# Reading the interface of a minibinder for aspartate kinase

The binder covers an exposed strand of the target, the loops at either end, a neighbouring hydrophobic patch and the chain's C-terminal tail. The target is an aspartate kinase from Chloroflexota, possibly a single domain of it, and the binder has 90 residues.

Target sequence: MAGKIKAGGIIRNERLAKIGIMAAPDRPGLAFEVLQALAAVPINTQFIVQCADLHQNSHIVLCVSEDEAPAALAALEPIRATVKPEDIVHQEGAAVISVFGPDFRERPSIAASVFGAMARAQINIMAISTSISTVSCLIDGQRVDDAVVALREYFDLP

Starting binder: GRPIETKEELIRELEKALERVKEAAKKGKKVEKVSMRRKNIEFQFAGGEDKTDEESIENVERQIEEVKNDPDVWEMIKELRLEAPEVKIR

In silico complex, binder last:
């Protein structure tokens, strides 16, 4: 592989619980109802993605700190009646690993390099989020050290 | 600690961290990590087992310049509510 891509740093967000609100009938306002329920506790989400599927359902995957997971699940239980997901699932021991670089906005292949590193290390990515300067992967928290090693094969990380 | 509240405060704290990294290098000590933290989050931007102390100095200097010149860098640090940088020395 050609020379490593210089990055501004790595962000570890660890000891997260992944909560999935799965297969809710797709409509405007699903994410609003979910985030409103968490905000009322209050709980800020550490990560959230939503995707609609081909069956007119929507899936919301979010993360909270492990310490907040019981309160988050309790706060979400009433929304079953209005959001009507097929299930609300959770998994402890998740982490979000992010590569940050201000130069990333000008380099369209950066995300592919992050995902290539994870694939080469056989680390399953449960969800992906990208911004102008950051590529973030939700992974098993037990794989964080392996993820960092893999990323250093592709990126010049501090 | 508390989250960094202004860009100017961040620059001052990074300059303090830079001086600690330079001092460690002068004494022949290894800079293992320079990072900013809050709760479950850690942003590491200098140090590392495969970096010399000179490279760590350069990375802290770059972080200061990025904070001054790129609003996305300050916005990220502010949004994560990161606290003042810490220097871990071996």
């Amino acid at each position: 592989m050609a020379g490593k891509i210089k990055a501004g740093g790595i962000i570890r967000n660890e000891r997260l619980a992944k909560i999935g609100i799965m297969a809710a009938p797709d409509r405007p306002g699903l994410a609003f109802e979910v985030l409103q329920a968490l905000a009322a506790v209050p709980i800020n989400t550490q990560f959230i993605v939503q995707c609609a599927d081909l069956h007119q359902n929507s899936h919301i995957v979010l993360c909270v700190s492990e310490d907040e997971a019981p309160a988050a699940l309790a706060a979400l239980e009433p929304i079953r009646a209005t959001v009507k997901p097929e299930d609300i699932v959770h998994q402890e021991g998740a982490a979000v690993i992010s590569v940050f670089g201000p130069d990333f906005r000008e380099r369209p292949s950066i995300a592919a390099s992050v995902f290539g590193a994870m694939a080469r290390a056989q680390i399953n990515i449960m969800a992906i989020s990208t911004s102008i300067s950051t590529v973030s992967c939700l992974i098993d928290g037990q794989r964080v050290d392996d993820a960092v090693v893999a990323l250093r094969e592709y990126f010049d990380l501090p | 600690g508390r989250p960094i509240e202004t860009k100017e405060e961040l620059i001052r704290e990074l300059e303090k961290a830079l001086e600690r990294v330079k001092e460690a290098a002068k004494k022949g000590k290894k800079v293992e990590k320079v990072s900013m933290r809050r709760k479950n989050i850690e942003f590491q931007f200098a140090g590392g087992e495969d970096k010399t102390d000179e490279e760590s100095i350069e990375n802290v200097e770059r972080q200061i310049e990025e904070v001054k010149n790129d609003p996305d860098v300050w916005e990220m640090i502010k949004e994560l509510r990161l606290e003042a940088p810490e220097v871990k020395i071996r």

Nothing here is measured experimentally; structures and binding effects alike are computational predictions.

At the start, the binder's second strand and the loop before it form backbone hydrogen bonds with target I10, R12 and E14. Its third helix lies over target F100 and P102. Each mutant is built on the best design so far, the incumbent, and compared with it.

## 1. I41D/R62Q

When I41D/R62Q is applied, predicted binding weakens sharply. Binder I41 rests against target N13; aspartate keeps that contact and adds a hydrogen bond. In the second helix, Q62 removes a positive charge near target K6 and hardly reaches it. Both changes look reasonable, so the contacts do not explain the loss. Desolvating the aspartate may be costly, but neither edit is tested alone.

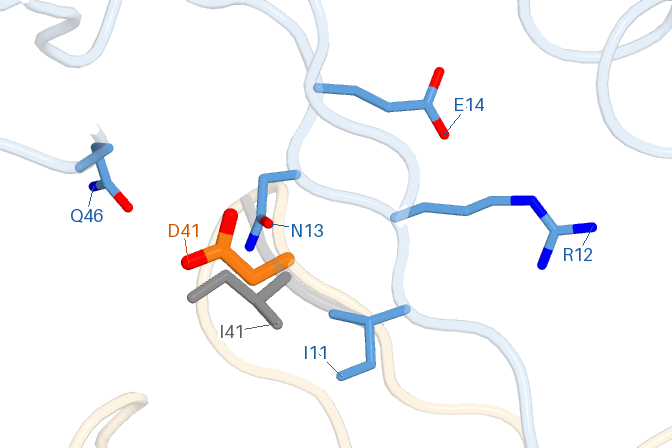
I41D near target R12, N13 and E14, with the old side chain gray, the new one orange and target residues blue. These views use one predicted model apiece and draw its polar contacts as dashes; a bond that most other predictions lack is treated as absent in the text.

## 2. Q44Y

It seems that Q44Y is unfavorable to predicted binding. The strand pairing with target I10 survives, but tyrosine merely leans on target P158, where glutamine hydrogen-bonds to the backbone. Binder D70 also loses its salt bridge to target R105. The tail may suit a flexible polar partner better than a ring.

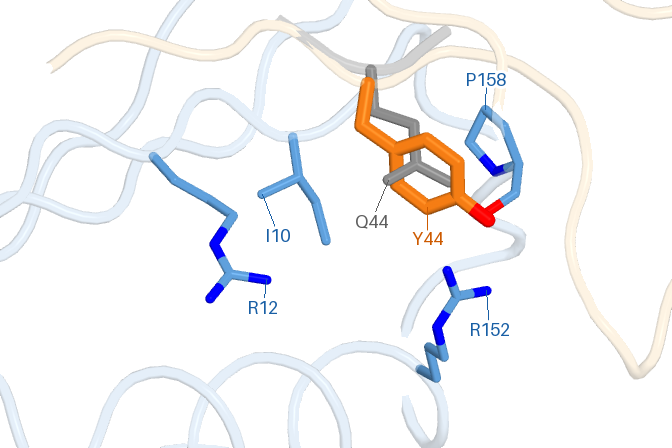
Q44Y with target I10, R12, R152 and P158.

## 3. M76F

The predicted effect of M76F is improved binding. In the third helix, methionine touches target F100, while phenylalanine reaches both F100 and I11, although binder L80 loses its own contact with I11. A broad, rigid ring probably covers this hydrophobic patch better. M76F joins the incumbent.

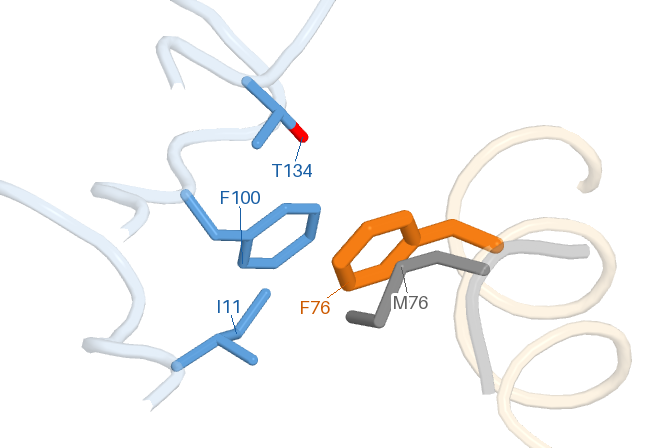
M76F with target I11, F100 and T134.

## 4. N40L/F43Y

Compared with the incumbent, N40L/F43Y produces looser modelled binding. Binder N40, in the loop before the strand, hydrogen-bonds to target S65 and the backbone of E14 and R15. Leucine loses these bonds and only touches S65. Y43 keeps phenylalanine's contacts with target G9, I11 and F100. The lost bonds are the likelier cause, though the new hydroxyl could contribute.

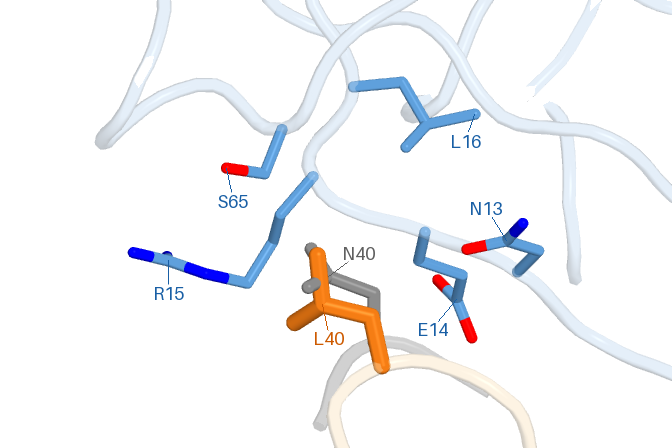
N40L with target E14, R15, L16 and S65.

## 5. G47W/K51I

If we introduce G47W/K51I, we expect much looser binding. Tryptophan gives this binder loop new contacts with target I10, R152 and L157. However, I51 gives up lysine's salt bridge to target D156 and hydrogen bond to the L157 backbone, and binder Q44 loses its bond to P158. Lost polar contacts or a loop strained by replacing glycine could be responsible.

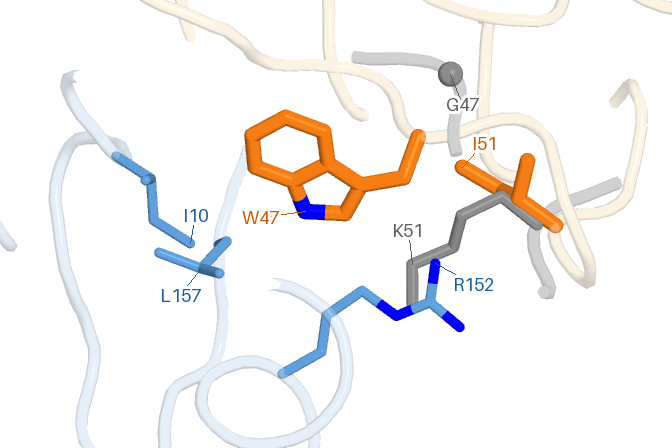
G47W/K51I with target I10, R152 and L157, the old binder overlaid on the new pose.

## 6. N40K

The N40K mutant's predicted affinity sinks far below the incumbent's. Like leucine, lysine loses the hydrogen bonds to target E14, R15 and S65, and it also brings a positive charge close to R15. This single edit supports the inference that asparagine's short amide, both donor and acceptor, anchors this end of the strand.

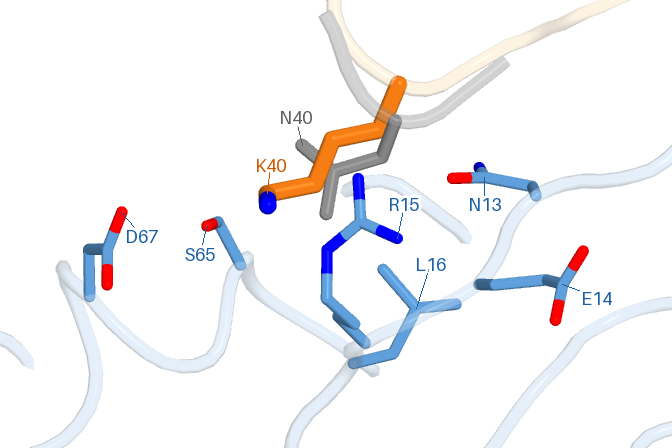
N40K with target E14, R15, S65 and D67.

## 7. E66M

When E66M is applied, binding should persist about unchanged. Glutamate in the second helix touches target P102, and methionine extends that contact to F100. The added hydrophobic contact brings no clear benefit, so E66 stays.

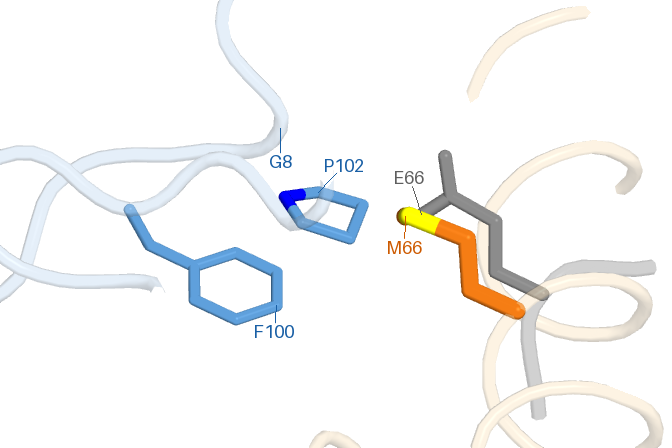
E66M with target G8, F100 and P102.

## 8. E42K

E42K appears unfavorable to binding in the prediction. The backbone pairing with target R12 remains, so the contacts show no obvious break. A plausible explanation is electrostatic: a negative side chain facing arginine becomes a positive one.

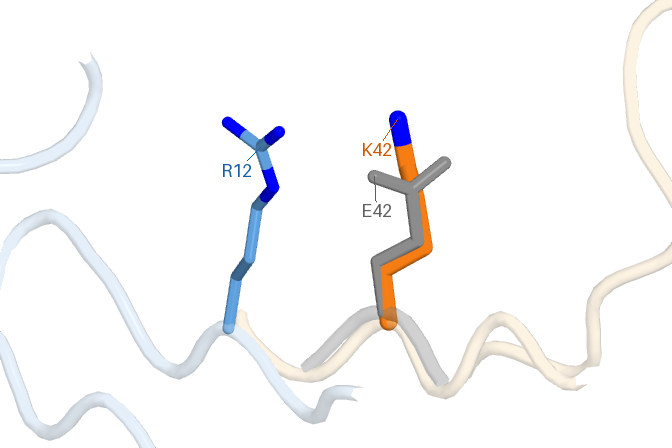
E42K beside target R12.

## 9. R62S

For R62S, computed binding is comparable to the incumbent's. Serine removes both the like-charge pairing and the contact with target K6. These effects may cancel, or both may be minor, and R62 stays. This tolerance casts suspicion on I41D in mutant 1, although serine is not glutamine.

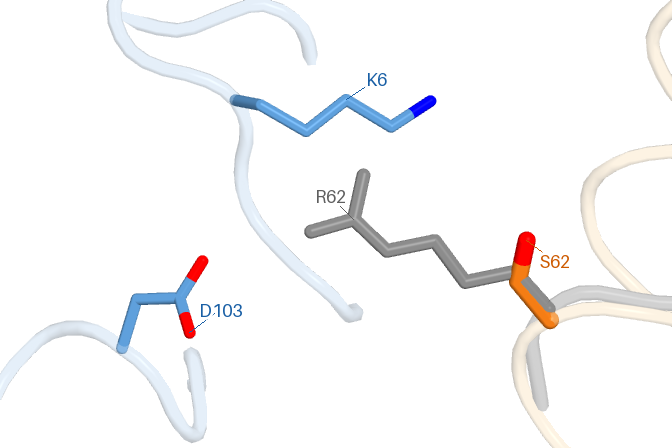
R62S with target K6 and D103.

## 10. I41T/E49P

Placed in the incumbent, I41T/E49P produces tighter predicted binding. Threonine hydrogen-bonds to target N13, as aspartate does, but it is uncharged and keeps isoleucine's strand-friendly β-branching. Binder E49 has no lasting target contact, whereas proline settles against target R152 and may stiffen the loop. The credit cannot be divided here, and both edits are carried forward.

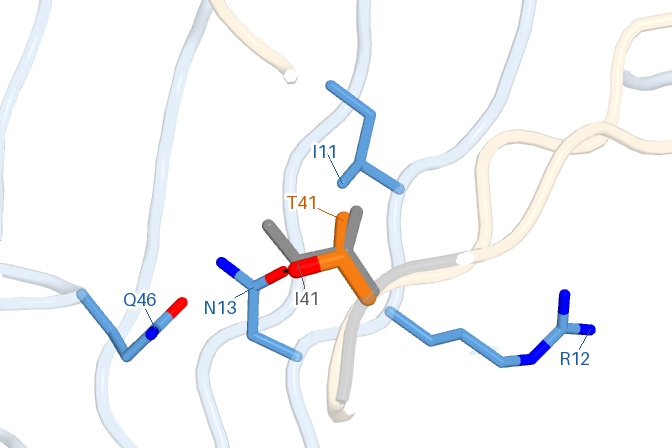
I41T with target I11, R12, N13 and Q46.

## 11. E42Y

If we introduce E42Y, the model shows looser binding. In this incumbent, E42 forms a salt bridge with target R12. Tyrosine keeps the backbone pairing and lies against the arginine, but the bridge disappears, as does binder Q44's hydrogen bond to R12. Together with E42K, this suggests the position needs its negative charge.

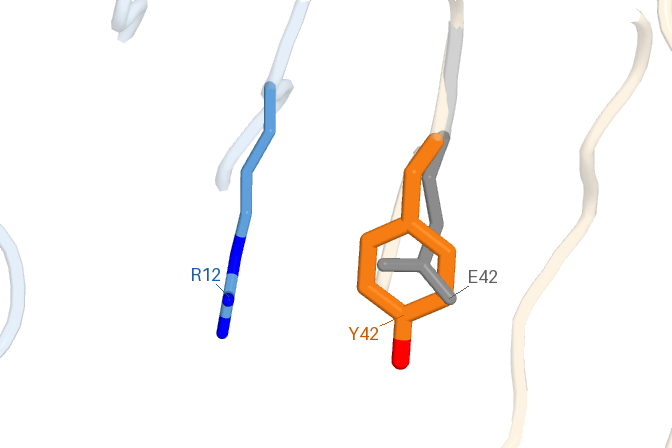
E42Y beside target R12.

## 12. K27E

The K27E mutant's predicted affinity stays about level with the incumbent's. Neither side chain at this first-helix position engages the target, which probably explains why the charge reversal matters little. K27 stays.

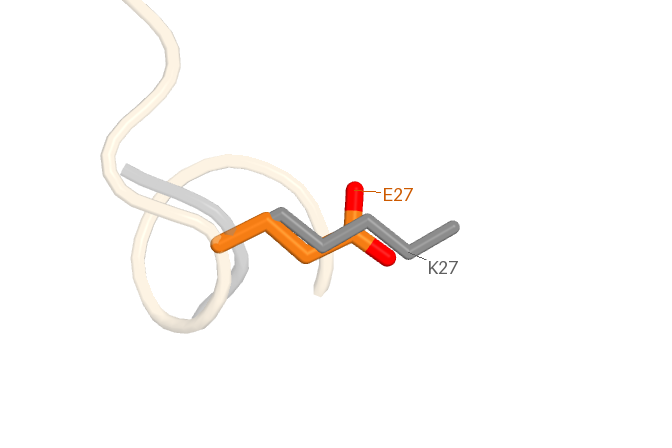
K27E, with no target residue near enough to draw.

## 13. N59W

When N59W is applied, binding should strengthen. In the second helix, asparagine hydrogen-bonds to target K6. Tryptophan instead spans target A7 and G8 and the tail residues D156, L157 and P158. Small alanine and glycine residues probably leave room for the large ring. The added coverage seems to outweigh losing the K6 bond and binder D50's salt bridge to target R152. N59W joins the incumbent.

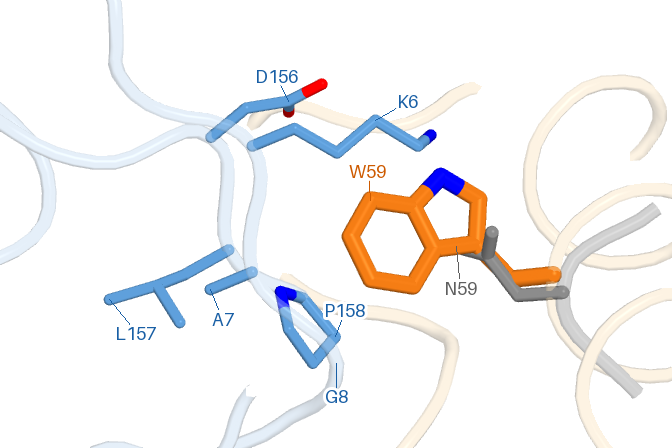
N59W with target K6, A7, G8, D156, L157 and P158.

## 14. G48Q/P49I

It seems that G48Q/P49I is strongly unfavorable to predicted binding. Glutamine reaches target R152 and P158, where glycine only grazes P158. Isoleucine, however, loses proline's contact with R152, and binder Q44 loses its contact with P158. Glycine and proline have unusual backbone preferences, so either replacement could reshape the loop.

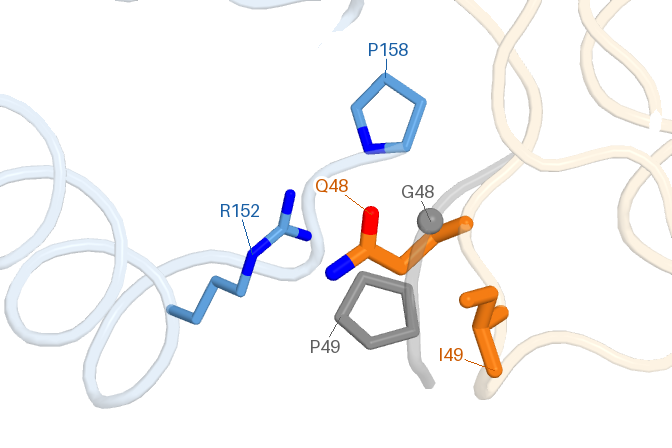
G48Q/P49I with target R152 and P158.

## 15. P49D/K51L

The computed effect of P49D/K51L is greatly reduced binding. Aspartate might be expected to pair with target R152, yet it makes no lasting contact. Leucine trades K51's salt bridge with target D156 for contact with P158. Either loss could account for the result.

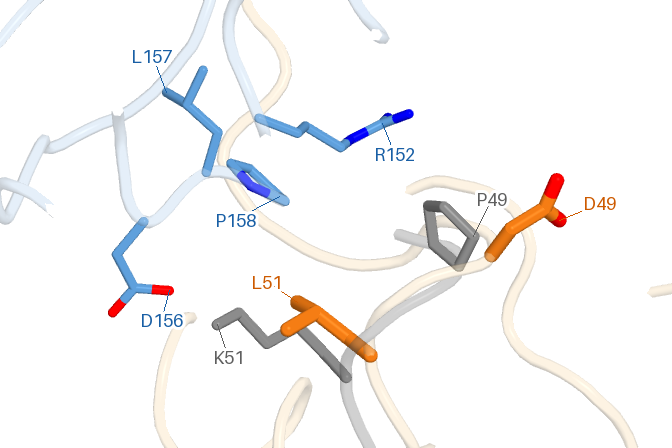
P49D/K51L with target R152, D156, L157 and P158.

## 16. P49L

Compared with the incumbent, P49L produces much looser predicted binding. Leucine loses the contact with target R152, while binder Q44 slips away from P158 and K51 gains contacts with the tail, as in mutant 14. Replacing proline alone is therefore enough for a large predicted loss. Since glutamate, isoleucine, aspartate and leucine all miss R152, the ring's shape and backbone constraint probably matter more than hydrophobicity.

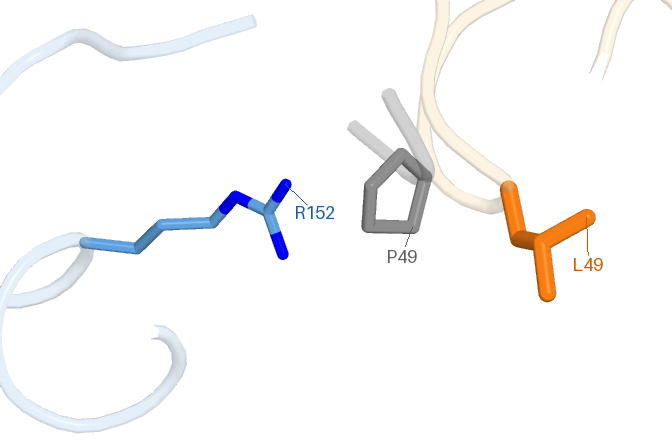
P49L beside target R152.

## The final design and what this target wants

The best design is mutant 13, carrying I41T/E49P/N59W/M76F. It is predicted to bind far better than the start, and its interface is modelled with confidence.

Final binder: GRPIETKEELIRELEKALERVKEAAKKGKKVEKVSMRRKNTEFQFAGGPDKTDEESIEWVERQIEEVKNDPDVWEFIKELRLEAPEVKIR

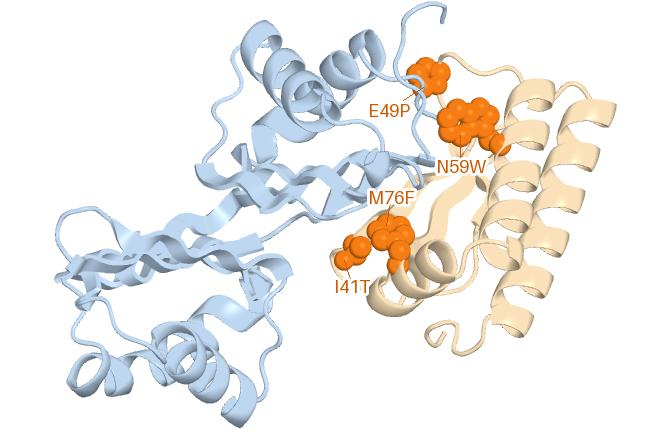
The final complex, with the target pale blue, the binder pale orange and side chains that differ from the start as orange spheres.

The predictions favor a binder strand paired with target I10, R12 and E14, supported by specific polar side chains. Binder position 40 needs asparagine's hydrogen bonds, 42 a negative charge facing target R12, and 44 a glutamine rather than tyrosine. Uncharged threonine at 41 fits beside target N13, though its own contribution is not isolated.

Large aromatic side chains are favored in two places: binder F76, alongside F43, over target I11 and F100, and W59 between target A7 and G8 and the tail. In the binder loop, proline is favored at 49, against target R152. Keeping G47, G48 and the K51 salt bridge to target D156 is prudent, although these residues are changed only in paired edits.

Binder positions 27, 62 and 66 tolerate the single edits tried. The predictions argue against placing positive charge beside target R12 or R15, replacing P49, and trading the strand's side-chain hydrogen bonds or salt bridge for bulk.